Reading a nanobody interface with a helix-turn-helix protein

The starting design is a nanobody (VHH) modelled against a mostly helical surface of a helix-turn-helix protein from Coriobacteriia. Every structure and binding effect here is computed rather than measured, so any of them may be mistaken.

Target, possibly one domain of the protein: MAHGRTVDHIDLIAARMEQARFERGIPVAELARRVGVDRKRLGRILNGERAMRADEFVRLCEELKLGLERFDPIRNAASRVIG

Starting design: QVQLVESGGGLVQPGGSLRLSCAASGFTFSSPLMTWVRQAPGKGPEWIAVIYSSGYEYRTDSTKGRFTISRDNAKNTLYLQMTSLKPEDTALYYCAKPNYGGSDSLFAYRGPGTQVTVSS

Predicted complex (target, then binder):
């Protein structure tokens, strides 16, 4: 029953960025303006519907203060890690 | 049109368990990511868990693995299984879906919420 769940890098990246955006209180429209991405496109990226370009990824990580370790599937696939 | 209705909340003792449900209608449930958010008295909203259409799920560290998100696409229903409940889990819990292109995808479409009270 549970073996239908797999790590999806698009969804992992979207989830980490959306979490960071939420925690920092940055509206989607404002984040889009800061990184120079169309508002609707950023919404689809954060919803896991579209992959971002490499330059968009870098700018988003800068704005959201995310290092690459936040996107390690091994660390994040261990959802049983407590704390 | 879009309708989300939460249920399953209530008064529970510390250490107890609850299963919250979110009945969804007015959209293709299997397409969007779905989320659970809570808002405790005097606090801002907190993103608890998300489940994407791919099956990927993420849970915030604040629940320390005590909460599990799941979805049943055939029943258009989202679930949150809560265990080892603590007084700090007292909050209004609501499910949400994003509004593509909206100003804040976590709050674009949400239900009225279901109250969870953990009394010590």
């Amino acid at each position: 029953m549970a073996h239908g769940r797999t790590v999806d890098h698009i969804d992992l990246i979207a989830a980490r960025m959306e979490q960071a955006r939420f925690e920092r209180g940055i509206p989607v429209a404002e984040l889009a303006r800061r990184v120079g991405v169309d508002r609707k496109r950023l919404g689809r990226i954060l919803n896991g519907e579209r992959a971002m370009r490499a330059d968009e990824f870098v700018r988003l990580c800068e704005e959201l203060k995310l290092g690459l370790e936040r996107f390690d599937p091994i660390r994040n696939a261990a959802s049983r890690v407590i704390g | 049109q879009v309708q989300l209705v939460e249920s399953g909340g209530g008064l529970v003792q510390p250490g107890g368990s609850l299963r919250l449900s979110c009945a969804a209608s007015g959209f293709t449930f299997s397409s969007p990511l779905m989320t659970w958010v809570r808002q405790a008295p005097g606090k801002g909203p907190e993103w608890i868990a998300v489940i994407y259409s791919s099956g990927y799920e993420y849970r915030t560290d604040s629940t320390k693995g005590r909460f599990t998100i799941s979805r049943d696409n055939a029943k258009n229903t989202l679930y949150l299984q809560m265990t080892s409940l603590k007084p700090e889990d007292t909050a209004l819990y609501y499910c949400a879906k994003p509004n593509y292109g909206g100003s804040d995808s976590l709050f674009a479409y949400r239900g009225p919420g279901t109250q969870v009270t953990v009394s010590s």

Residues are numbered sequentially along each chain, not by an antibody scheme. Of the nanobody's three binding loops, CDR2 covers the most ground. Its Y52 lies against target D11, A14, A15, N47 and G48, its S54 hydrogen-bonds to D11, its Y56 rests on D11 and L12, and its Y58 spans A15, R16 and Q19. Binder L33 in CDR1 and Y100 in CDR3 meet target N47. Framework residues P45 and W47 gather around target F22, together with L106 and F107 of CDR3.

1. G102W leaves predicted binding about the same. This CDR3 position only grazes target R39, whether it holds glycine or a bulky tryptophan. Nearby, binder Y100 reaches target V28, and binder S103 and D104 gain hydrogen bonds to target R39 and A29 respectively. These additions bring no clear benefit, and the starting design stays.

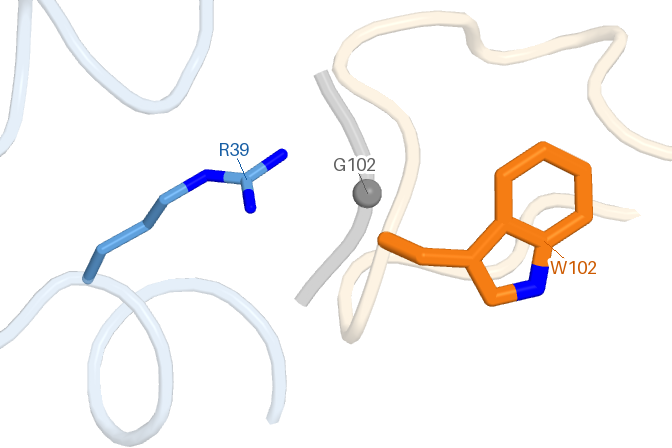
G102W beside target R39, with the old side chain in gray, the new one in orange and target residues in blue. Throughout, dashed lines are the polar contacts of just the one model drawn; the discussion ignores those that don't recur across predictions.

2. G55E gives a poorer predicted binder. Binder G55 in CDR2 has no lasting contact with the target, and the mutant cannot be placed reliably, so contacts do not explain the loss. Glycine allows backbone shapes that other residues resist, and the loop may need one here.

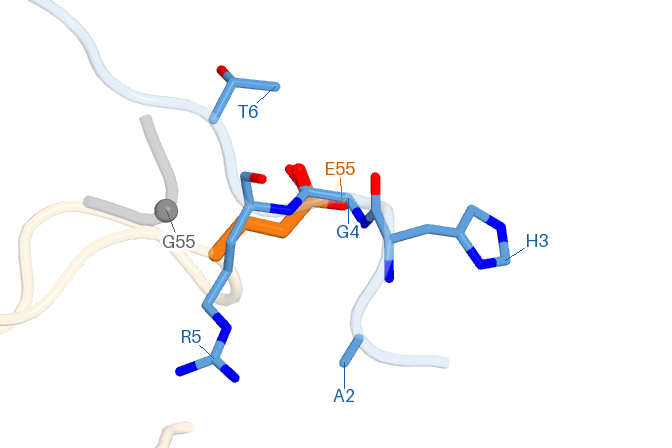
G55E laid onto the earlier design's pose, with target A2, H3, G4, R5 and T6.

3. With S54E, the design is a poorer predicted binder. The CDR2 serine hydrogen-bonds to target D11, whereas the mutant has no dependable placement. A plausible reason is that glutamate replaces a small hydrogen-bond donor with a longer, negative side chain next to a negative aspartate.

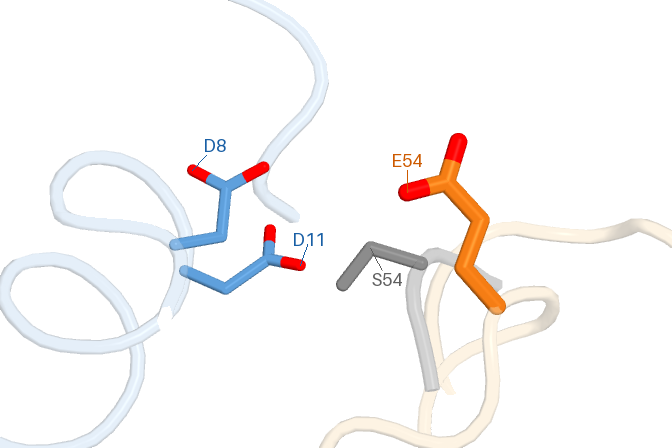
S54E laid onto the earlier design's pose, with target D8 and D11.

4. The G55Q mutant is a poorer predicted binder, and its position on the target is uncertain. Glutamine is about the size of glutamate but neutral, so charge alone cannot account for both results at this site. A need for glycine's flexibility or small size would fit both.

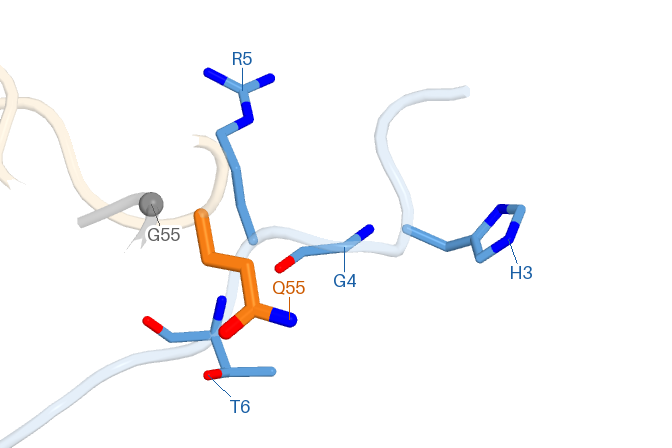
G55Q laid onto the earlier design's pose, with target H3, G4, R5 and T6.

5. G102P makes a far better predicted binder and becomes the best design so far. Proline packs against target R39, which glycine only brushed. The nanobody also shifts, bringing its Y100 onto target V28 and taking its Y52 off target D11. Proline's ring restricts the backbone, so it may hold CDR3 in a suitable shape while offering a small surface to the arginine. The V28 contact alone is an unlikely explanation, since G102W gains it too.

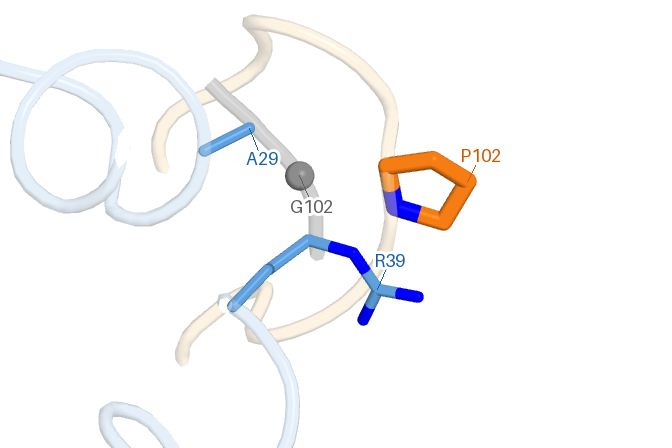
G102P with target A29 and R39, the old binder laid onto the new pose.

6. Y100L, made on the G102P design, yields a poorer predicted binder. In that design the tyrosine lies against target E18, V28, G43, L46 and N47, hydrogen-bonds to E18, and bonds to R39 through its backbone. Leucine keeps only the packing with G43 and N47. It probably lacks both the reach and the polar tip that this partly charged patch favors.

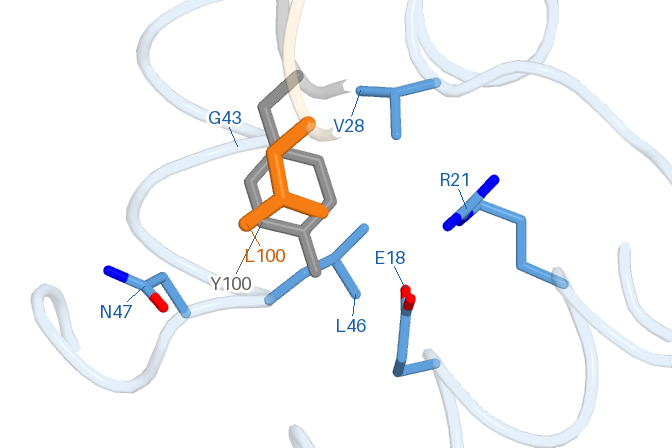
Y100L among target E18, R21, V28, G43, L46 and N47.

7. Y58D is neither a better nor a poorer predicted binder, and it is not carried forward. The CDR2 tyrosine covers target A15, R16 and Q19 and hydrogen-bonds to R16 and Q19. Aspartate touches only R16 but forms a salt bridge with it. Elsewhere, binder P32 and Y56 gain packing, while binder L33 loses a backbone hydrogen bond to target N47. The gains and losses appear to cancel.

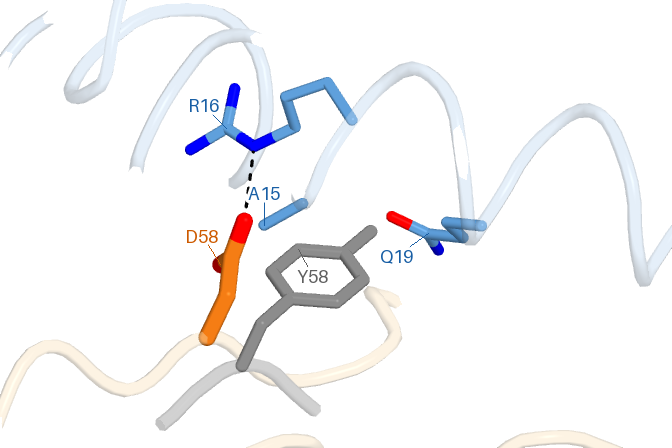
Y58D with target A15, R16 and Q19.

8. P102V produces a poorer predicted binder. Valine only skims target R39, and the nanobody moves. Its Y52 and S54 gain contacts around target D8 and D11, but its W47 leaves target Q19, and hydrogen bonds to target A15 and R16 disappear. Valine is nonpolar and close to proline in size, which suggests that proline's backbone constraint is what matters.

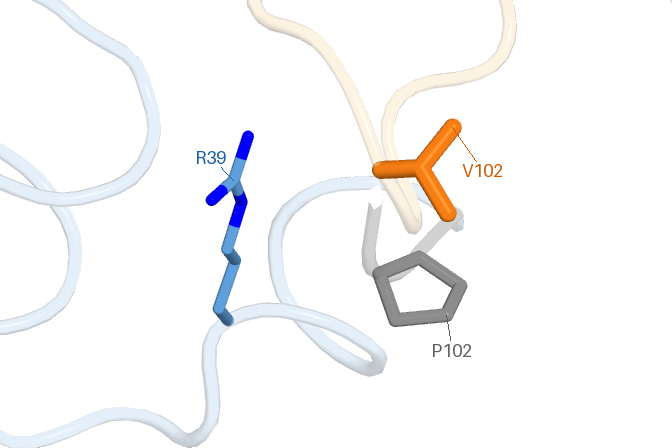
P102V with target R39, the old binder laid onto the new pose.

9. Y100S is a far poorer predicted binder. No trustworthy pose emerges, so its contacts cannot be read. Serine has a hydroxyl but is much too short to span target E18, V28 and N47 as tyrosine does. Taken with the milder loss for leucine, this suggests that filling the space is a large part of the tyrosine's job.

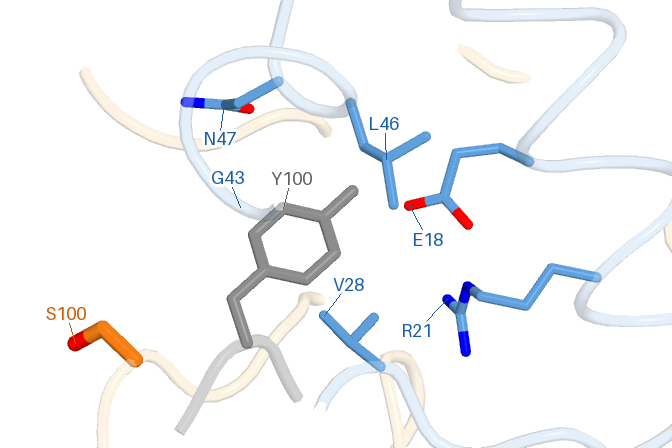
Y100S laid onto the earlier design's pose, with target E18, R21, V28, G43, L46 and N47.

10. L106P gives a better predicted binder and joins G102P in the best design so far. The CDR3 leucine sits against G25 and P27 in a target loop, while proline makes no consistent contact. The contacts therefore do not explain the gain, though a stiffer CDR3 is one possibility.

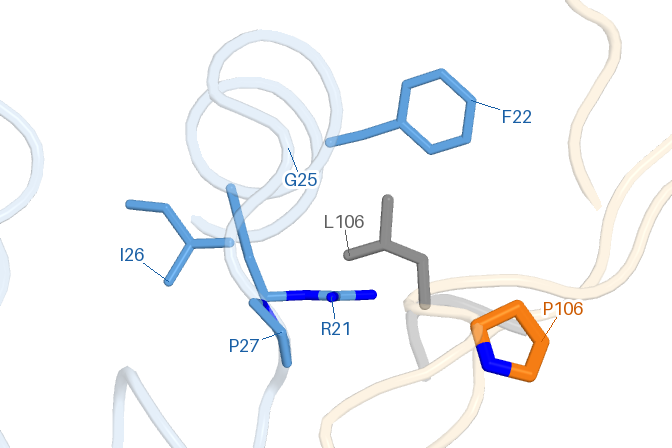
L106P with target R21, F22, G25, I26 and P27.

11. L33R turns the design into a far poorer predicted binder. The CDR1 leucine rests on target E18 and hydrogen-bonds to target N47 through its backbone. Arginine looks attractive locally, with a salt bridge to E18 and a hydrogen bond to N47. However, the pose shifts, and binder Y100 and P102 both lose their hold on target R39. New packing at target F22 and Q19 apparently cannot make up for that.

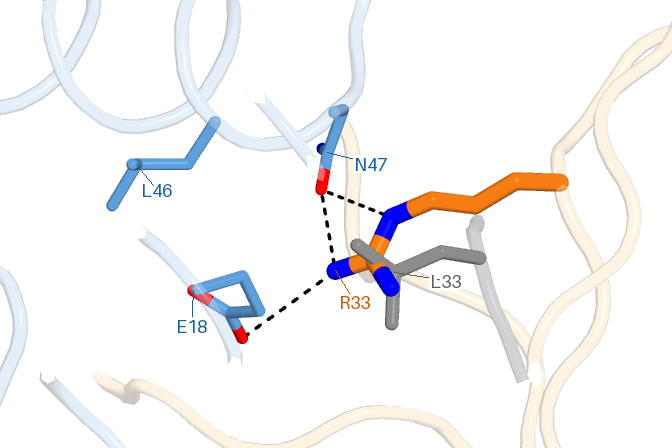
L33R with target E18, L46 and N47.

12. The G101D mutant is a poorer predicted binder. This CDR3 glycine lightly touches target A29 and R39, and aspartate merely grazes R39 without forming a salt bridge. Binder D104 is no longer near the like-charged target E30, which should if anything help. With no clear cause in the contacts, lost backbone freedom is a reasonable guess.

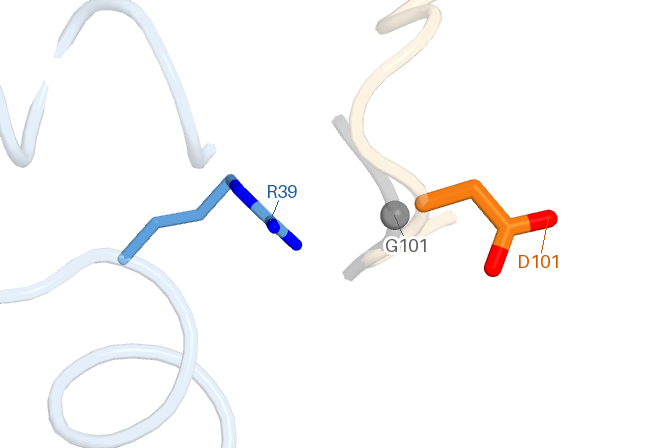
G101D beside target R39.

13. With P98Y, the result is a far poorer predicted binder. This CDR3 proline makes only glancing contact with target E18 and R21, yet the mutant has no reliable placement. The proline may support the loop's shape, or there may be too little room for tyrosine.

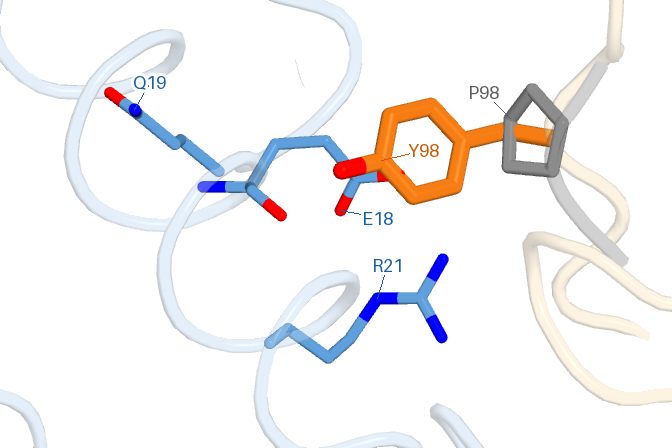
P98Y laid onto the earlier design's pose, with target E18, Q19 and R21.

14. Y52V makes a far poorer predicted binder. The CDR2 tyrosine nestles against target A14, A15, N47 and G48 and hydrogen-bonds to the backbone of A14, A15 and L46. Valine reaches only target D11, although binder V50 now meets A15. Small residues such as alanine and glycine leave the target's backbone accessible, which probably suits a long, flat side chain tipped with a hydroxyl.

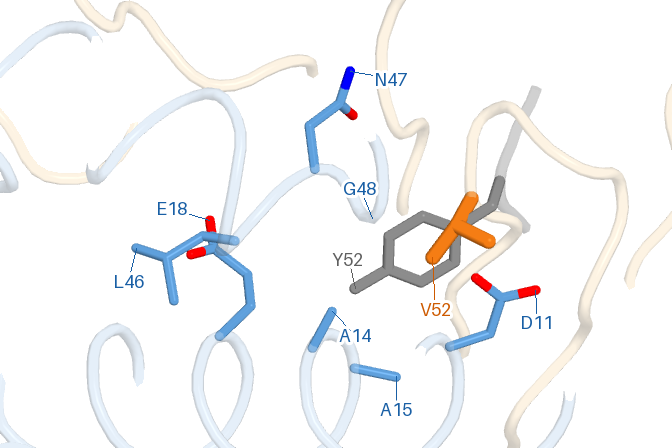
Y52V among target D11, A14, A15, E18, L46, N47 and G48.

15. P32Y is a better predicted binder and is carried forward with G102P and L106P. Both proline and tyrosine at this CDR1 position only brush target N47, so direct contacts do not account for the improvement. Releasing the proline's constraint may let CDR1 settle more comfortably.

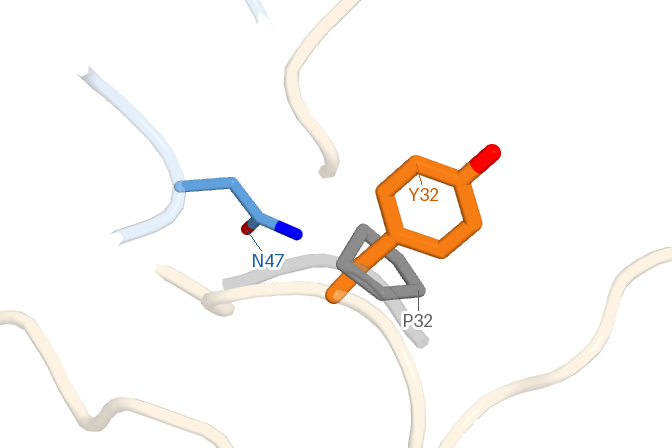
P32Y beside target N47.

16. F107K makes little difference to predicted binding, and the best design so far keeps its phenylalanine. That CDR3 ring contacts target F22, G25 and P27, and lysine retains G25 and P27. Its long hydrocarbon stem may stand in for part of the ring.

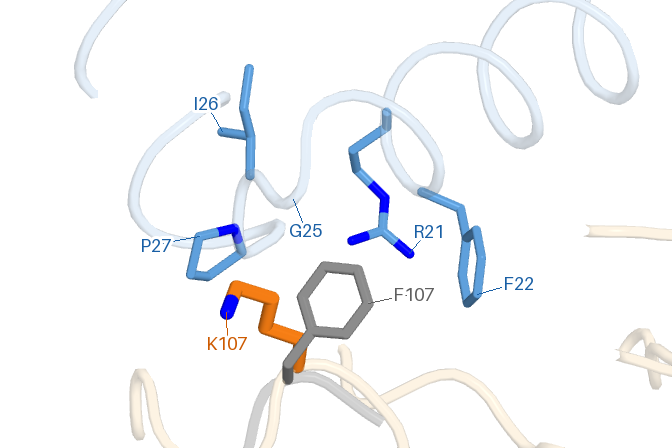
F107K with target R21, F22, G25, I26 and P27.

The best design overall is P32Y/G102P/L106P. It is a far better predicted binder than the start, and its interface is modelled with moderate confidence.

Final design: QVQLVESGGGLVQPGGSLRLSCAASGFTFSSYLMTWVRQAPGKGPEWIAVIYSSGYEYRTDSTKGRFTISRDNAKNTLYLQMTSLKPEDTALYYCAKPNYGPSDSPFAYRGPGTQVTVSS

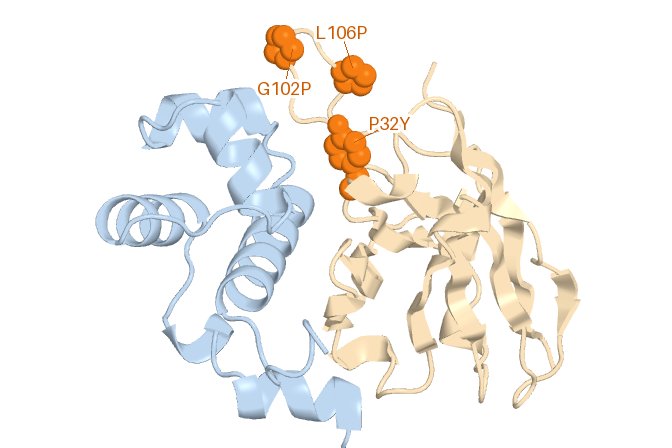
The whole final complex, with the target in pale blue, the binder in pale orange and the P32Y/G102P/L106P side chains as orange spheres.

Against this target, the predictions favor a binder anchored by tyrosines at positions 52 and 100. Binder Y52 packs between target A14/A15 and N47/G48 and hydrogen-bonds to the target's backbone, while binder Y100 covers target V28, G43 and N47. The smaller side chains tried at these sites all do worse. Around the anchors, the backbones of binder S31 and L33 bond to target N47, binder S54 offers a small, neutral partner to target D11, and binder V37, W47 and F107 surround target F22.

In the binder's loops, the predictions favor proline at 102, against target R39, and also proline at 98 and 106, glycine at 55 and 101, and tyrosine at 32, perhaps for reasons of shape. Position 58 tolerates aspartate opposite target R16, and position 107 tolerates lysine. They disfavor glutamate at 54, beside target D11, and arginine in place of leucine at 33, where a new salt bridge comes with a shifted pose and the loss of CDR3 contacts with target R39.